# A nanobody against a putative TetR family regulator

The binder covers a mostly helical surface of a putative TetR family transcriptional regulator from Actinomycetes, where leucines and a methionine lie beside charged residues. Structures and binding outcomes alike are computed, with no experimental backing.

Target sequence: MTEQSAERPAGRRYSGRTPAERVTQRRAALLDAALELFGTQGYAAGSVKQLCGIAGLTERYFYESFRDREDCLAALYGELTAGLRDRTLAALQIAGPDLDDMITAGLAAFIAYLTEDPRRARVVLIEVVGVSATMEERRHGVLRDYAELVAGLWASARARPLPERSRLTCVAVVGGVNHLLVDWLMDERTTHPDDLVEICANIFAAVRDATDPALATDR

Starting nanobody: QVQLQESGGGLVQAGGSLRLSCTASGRTFLVPSMGWFRQAPGKEREFVATVRLISGDTDYADSVKGRFTISRDNAKNTVYLQMNSLKPEDTAVYYCAAGYSGLSRSAEDYDYWGQGTQVTVSS

Modelled complex:
Amino acid sequence: MTEQSAERPAGRRYSGRTPAERVTQRRAALLDAALELFGTQGYAAGSVKQLCGIAGLTERYFYESFRDREDCLAALYGELTAGLRDRTLAALQIAGPDLDDMITAGLAAFIAYLTEDPRRARVVLIEVVGVSATMEERRHGVLRDYAELVAGLWASARARPLPERSRLTCVAVVGGVNHLLVDWLMDERTTHPDDLVEICANIFAAVRDATDPALATDR
Amino acid sequence: QVQLQESGGGLVQAGGSLRLSCTASGRTFLVPSMGWFRQAPGKEREFVATVRLISGDTDYADSVKGRFTISRDNAKNTVYLQMNSLKPEDTAVYYCAAGYSGLSRSAEDYDYWGQGTQVTVSS
């Protein structure tokens, strides 16, 4: 029974914030701290104590929101990949109908989100790798979702069904974009992000033109 | 930007079968995943099944696994839910949903929803 008894006492406000809103704020502060710590020093070296020090919170508040460091990393990864997805999809929603324009718009938004704040790129592309079987399944699913998106865009421009090898080509291209950004981070971010966008867009177009001549553009 | 239209609901006796359809229109490439949720009176909306449209990968709620099959016909932009061995507890409004994230069981990951179709299983 709880119809109302347990819920009502928790609704009282102090200085304009409810208890639930304060929990939400502390969780957000911990995720901001996790982005800083994991995104600059790495996941393996980061401790709950260091994370809480950055957030300005005691360790009990860490465990209010997260079971352990991996739970925190998973939450951060979810937040970052949601932001990446939202930015990419928003760009596709306003892009013109030409396949090349849609691919370029999506790539530009994708690459911009990660390169504008390299801590995002480090967490999403490097620090989650090999952490656990669960995190690897999530990472594979994220990459798979992008491959599905690209394949769907390609399919939408065709009169005939997309062959299986073209789907696998999209898997390979998404993997290539991922690794190019890893390489960019490892090379002290010397290549301009606009060049990364151009390189990735040209790779997709070249492969599409080689395997699907009906969609090929003039040189 | 995507519109979803369900069909195929109705009244069926326990043990019977029913097939739901959902057709997507608009900029459907934005939603590479589609699925079904259901809501019985007085209950929260619950996950039923989902499919990745390009690869065909699927996932099912435990309560329907083995009895329900989700499939797609991409030429028609249509997803189907074949419901076999129906039970009175399957009675609900069934909603088609479409979103970006593959194989998600969470309703918040689906951005587009149909208006729902009633399925009633009599004992």

Numbering runs sequentially along each chain and follows no antibody scheme. Each trial makes one mutation in the reference, the best design so far, which at first is the starting nanobody.

## The CDR3 and CDR2 contacts

Trial 1 changes tyrosine 100 to histidine, and the binder is predicted to underperform the reference by far. In CDR3, Tyr100 rests against the target's Arg85, Leu89, Asp145 and Leu149, whereas the variant finds no reliable binding arrangement. A smaller, more polar ring probably suits the leucines poorly.

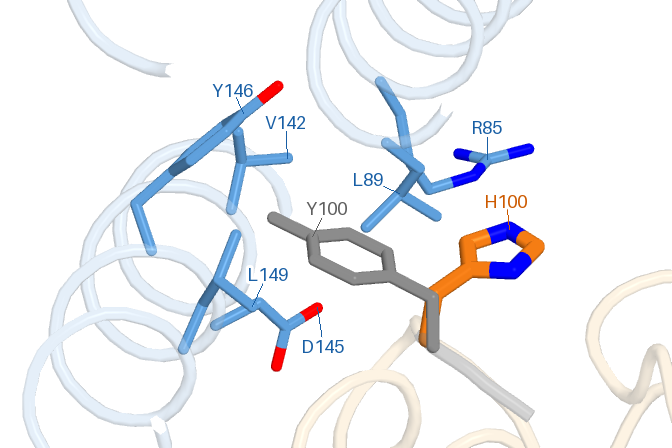
Tyrosine 100 to histidine near target Arg85, Leu89, Asp145 and Leu149, with the old side chain gray, the new one orange and target residues blue. Only one of the repeated predictions is pictured each time, with dashes for its possible hydrogen bonds; the text goes by what most predictions agree on, which may be fewer bonds.

Trial 2, tyrosine 100 to lysine, has a strongly negative predicted binding outlook. The complex cannot be modelled with confidence. Lysine could in principle pair with target Asp145, but it gives up the flat ring and would bring positive charge close to the leucines and Arg85.

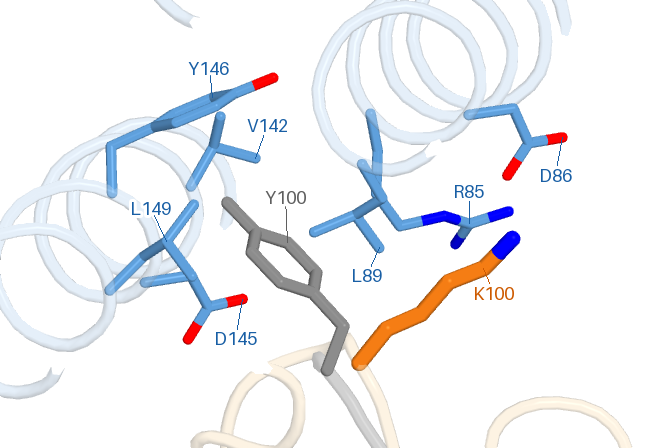
Tyrosine 100 to lysine, laid onto the earlier design's pose, near target Arg85, Leu89, Asp145 and Leu149.

Trial 3 turns aspartate 57 to glycine, and the modelled binder plausibly binds much worse. Asp57, in CDR2, forms a salt bridge with target Arg144. Glycine has no side chain to offer the arginine, and the variant's placement is uncertain.

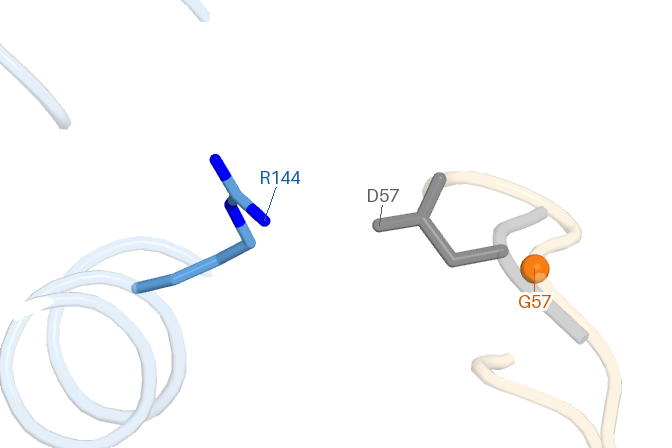
Aspartate 57 to glycine beside target Arg144.

With isoleucine 54 to arginine in trial 4, predicted binding falls far below the reference. Ile54 lies against target Glu148, Ala151, Gly152 and Arg167, and its backbone hydrogen-bonds to Glu148. No dependable complex emerges with arginine, which may be too long for this spot and repelled by Arg167.

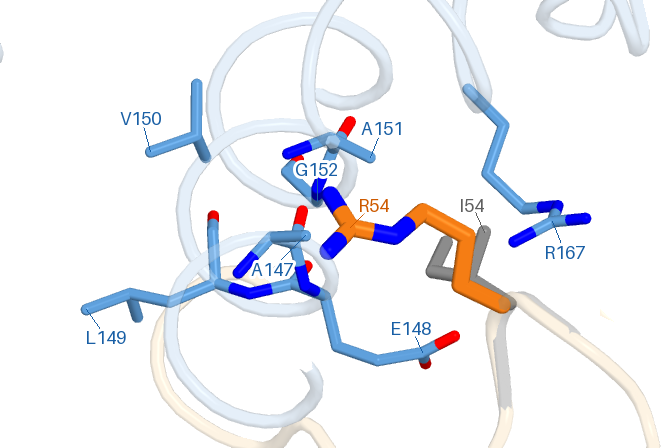
Isoleucine 54 to arginine, laid onto the earlier design's pose, near target Glu148, Ala151, Gly152 and Arg167.

For trial 5, aspartate 57 to serine, the computed outlook is strongly negative. The salt bridge to target Arg144 is no longer possible, and the binder has no well-defined position. Serine can hydrogen-bond but is perhaps too short to engage the arginine.

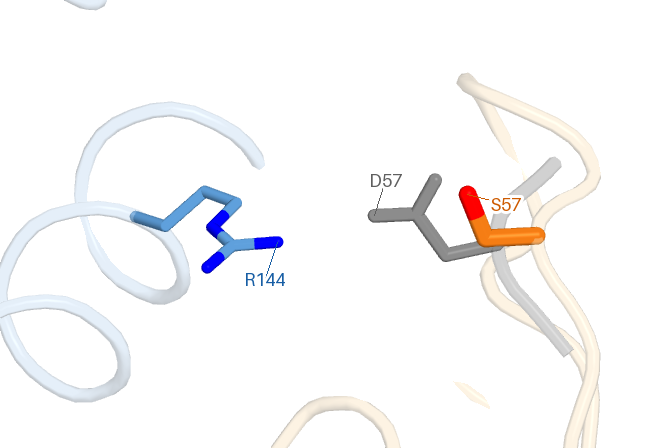
Aspartate 57 to serine beside target Arg144.

Trial 6 takes glycine 102 to tyrosine, and binding is expected to be much worse. The backbone of Gly102, in CDR3, hydrogen-bonds to target Asp145, while the variant gives no trustworthy model. A large ring may crowd this close approach or distort the loop.

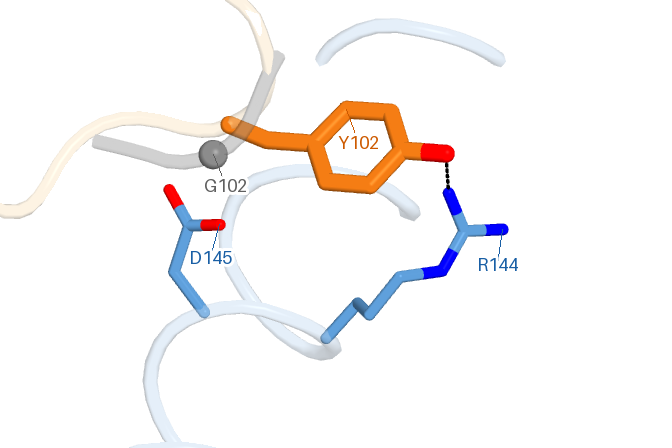
Glycine 102 to tyrosine near target Arg144 and Asp145.

## CDR1 and the leucine-rich surface

With leucine 30 to histidine in trial 7, the binder is predicted to trail the reference badly. Leu30, in CDR1, leans on target Gln93, and the variant cannot be placed reliably. A rigid polar ring may fit less well than leucine's branched hydrocarbon.

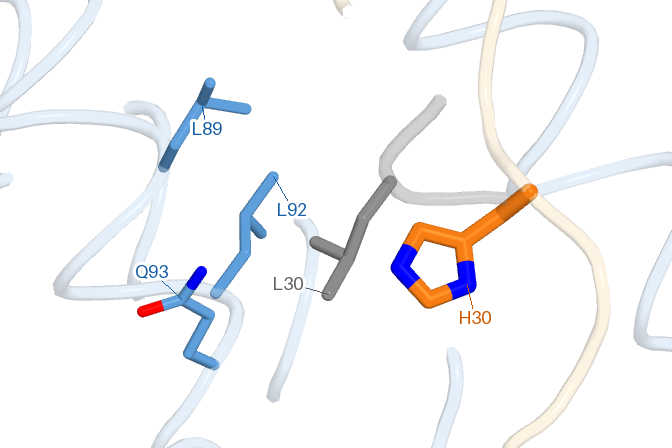
Leucine 30 to histidine, laid onto the earlier design's pose, near target Leu89, Leu92 and Gln93.

Trial 8, tyrosine 100 to phenylalanine, has a positive predicted outlook. The ring keeps target Arg85, Leu89, Asp145 and Leu149 and adds Tyr146. The binder's Gln1 now meets Gln93 and its Pro32 meets Leu149, although Gly102 loses its hydrogen bond to Asp145. Removing the hydroxyl probably lets the ring settle better into a largely nonpolar site. This design becomes the reference.

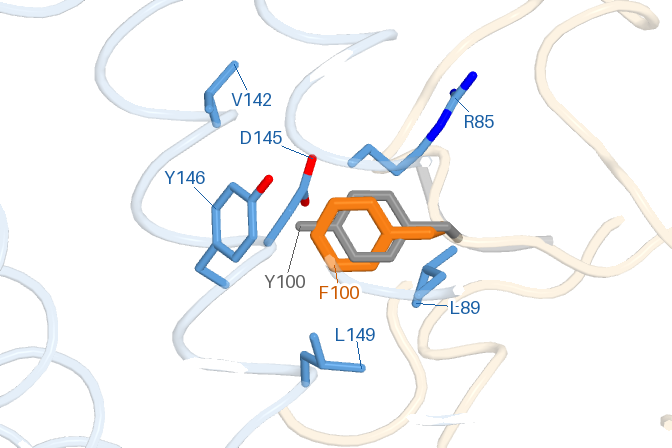
Tyrosine 100 to phenylalanine among target Arg85, Leu89, Asp145, Tyr146 and Leu149.

Trial 9 changes phenylalanine 29 to tryptophan, and the modelled binder plausibly binds worse. In the reference, this CDR1 ring sits on target Met102 and Leu153. Tryptophan keeps both and also touches Ser156, so the contacts do not explain the decline.

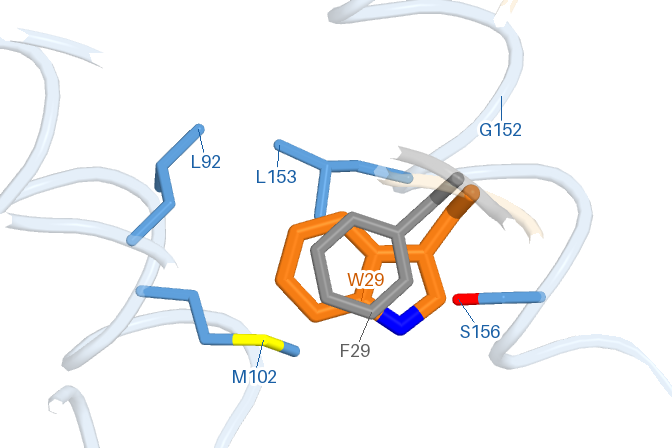
Phenylalanine 29 to tryptophan near target Met102, Leu153 and Ser156.

With leucine 30 to phenylalanine in trial 10, the prediction is far poorer than for the reference. Leu30 now nestles against target Leu92 and Gln93, whereas phenylalanine leaves them and only grazes Leu149 and Leu153. The binder's Arg52 also loses a hydrogen bond to the backbone of target Gly141. Both rings tried here fare badly, suggesting that shape matters as well as hydrophobicity.

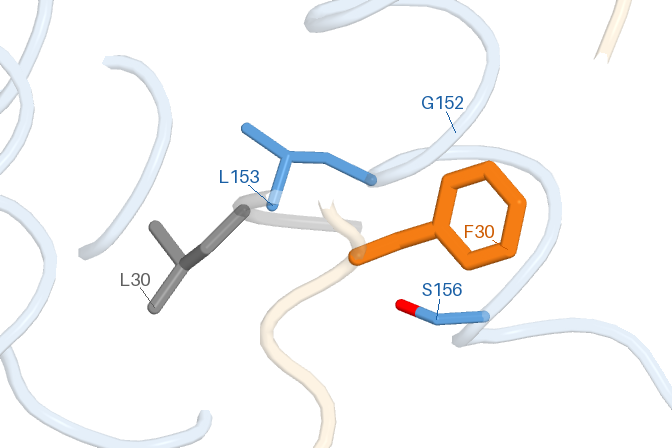
Leucine 30 to phenylalanine, with the old binder laid onto the new pose, near target Gly152, Leu153 and Ser156.

## Along the helix bearing Arg144, Asp145 and Leu149

For trial 11, aspartate 57 to tyrosine, the computed outlook is about neutral. Packing against target Arg144 replaces the salt bridge. The binder's Gly102 regains its hydrogen bond to Asp145, while its Pro32 loses Leu149. Engaging the arginine, by charge or with a ring, may be what counts, although glycine and serine were tried on an earlier reference. Asp57 stays.

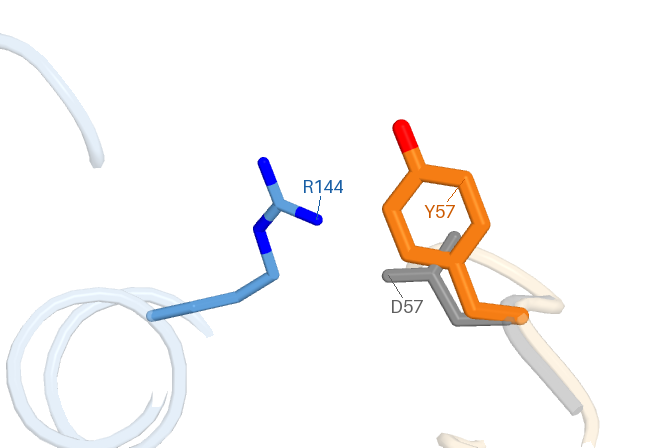
Aspartate 57 to tyrosine beside target Arg144.

Trial 12 turns glycine 102 to leucine, and predicted binding is much worse. Glycine only brushes target Asp145 in this reference, while leucine presses against it, and the binder's Gln1 loses Gln93. The added contact brings no evident benefit, perhaps because it puts a greasy side chain beside a carboxylate and restricts the loop.

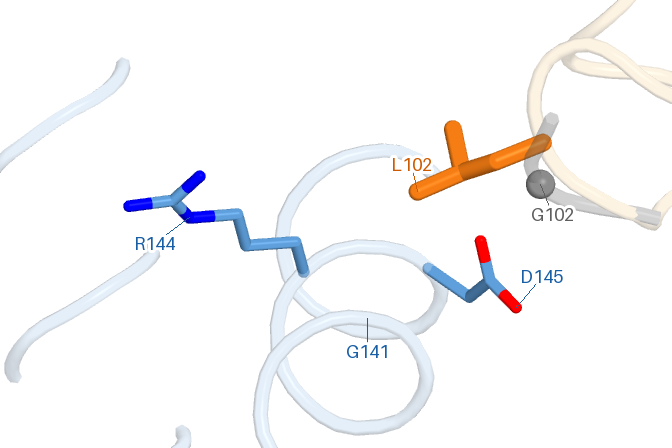
Glycine 102 to leucine near target Gly141, Arg144 and Asp145.

With proline 32 to isoleucine in trial 13, the binder is predicted to outbind the reference. Pro32, in CDR1, contacts target Glu148 and Leu149, and isoleucine extends this to Asp145. The binder's Arg52 gains a salt bridge with Glu148 but loses its hydrogen bond to Gly141, and the backbones of Ile54 and Ser55 lose theirs to Glu148. Fuller packing and the new charge pair probably outweigh those losses. Ile32 joins Phe100 in the reference.

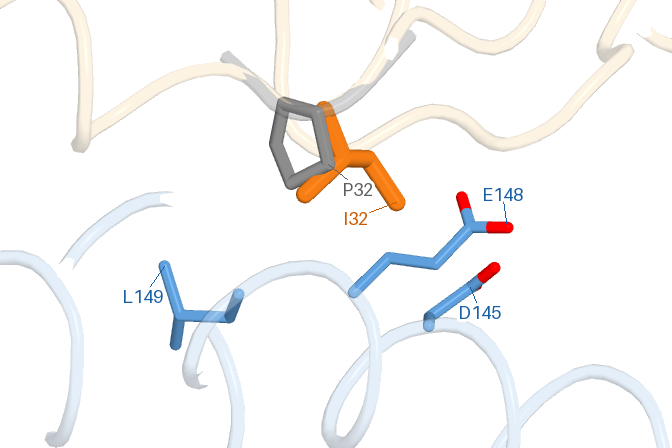
Proline 32 to isoleucine near target Asp145, Glu148 and Leu149.

Trial 14, glycine 102 to valine, has a strongly negative predicted outlook. Glycine's light touch on target Asp145 gives way to no lasting contact, and the binder's Phe29 loses Ser156. Tyrosine, leucine and valine all fare badly here, suggesting that the loop needs glycine's small size or backbone freedom.

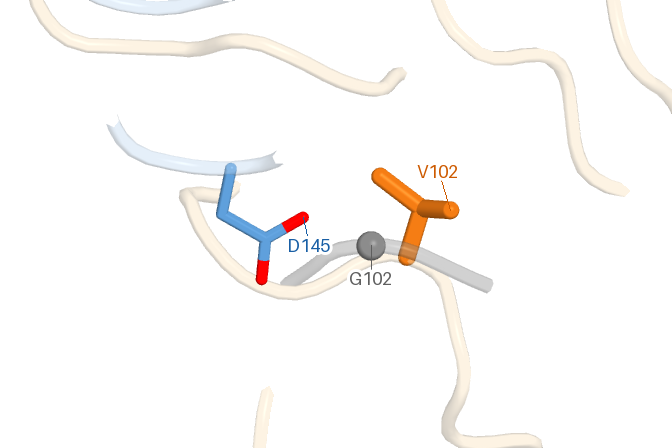
Glycine 102 to valine beside target Asp145.

Trial 15 takes phenylalanine 100 to valine, and the modelled binder plausibly binds much worse. Valine keeps target Arg85 and Leu89 but no longer reaches Asp145, Tyr146 or Leu149, though the binder's Gly102 recovers its hydrogen bond to Asp145. Being nonpolar seems insufficient without the bulk to span the site.

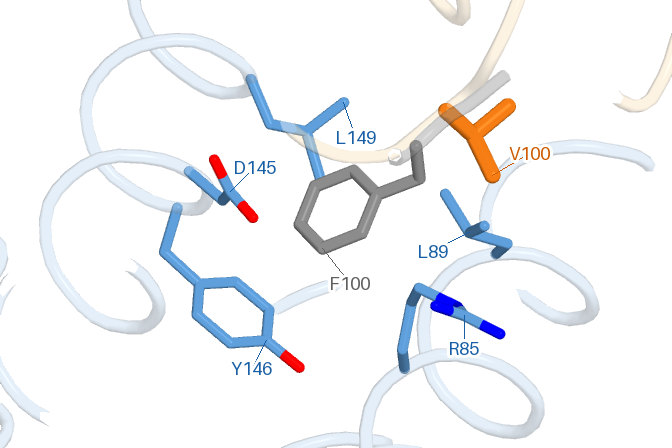
Phenylalanine 100 to valine near target Arg85, Leu89, Asp145, Tyr146 and Leu149.

## The whole interface

The best design carries two mutations, tyrosine 100 to phenylalanine and proline 32 to isoleucine. It is predicted to bind far better than the starting nanobody, with a confidently modelled interface.

Final nanobody: QVQLQESGGGLVQAGGSLRLSCTASGRTFLVISMGWFRQAPGKEREFVATVRLISGDTDYADSVKGRFTISRDNAKNTVYLQMNSLKPEDTAVYYCAAGFSGLSRSAEDYDYWGQGTQVTVSS

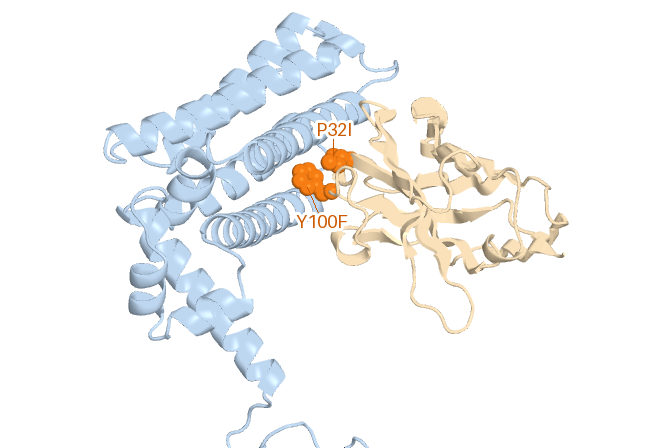
The whole final complex, with the target pale blue, the binder pale orange and side chains that differ from the start as orange spheres.

The predictions favor well-fitted nonpolar side chains: phenylalanine at binder position 100 between target Leu89 and Leu149, and isoleucine at 32 across Asp145, Glu148 and Leu149. They also favor keeping Phe29 on target Met102 and Leu153, Leu30 on Leu92 and Gln93, and Ile54 by Ala151. Position 57 appears to need a partner for target Arg144, either aspartate or tyrosine, and position 102 does best as glycine.

Polar contacts complete the model, though no trial mutates these binder residues. Arg52 pairs with target Asp145 and Glu148 despite the nearby like charge of Arg144. Ser55 hydrogen-bonds to Arg144, Tyr112 to Gln93, and Arg27 to the backbone of Leu92 and Ala95.

The predictions argue against histidine, lysine or valine at 100, arginine at 54, glycine or serine at 57, rings at 30, tryptophan at 29 and added bulk at 102.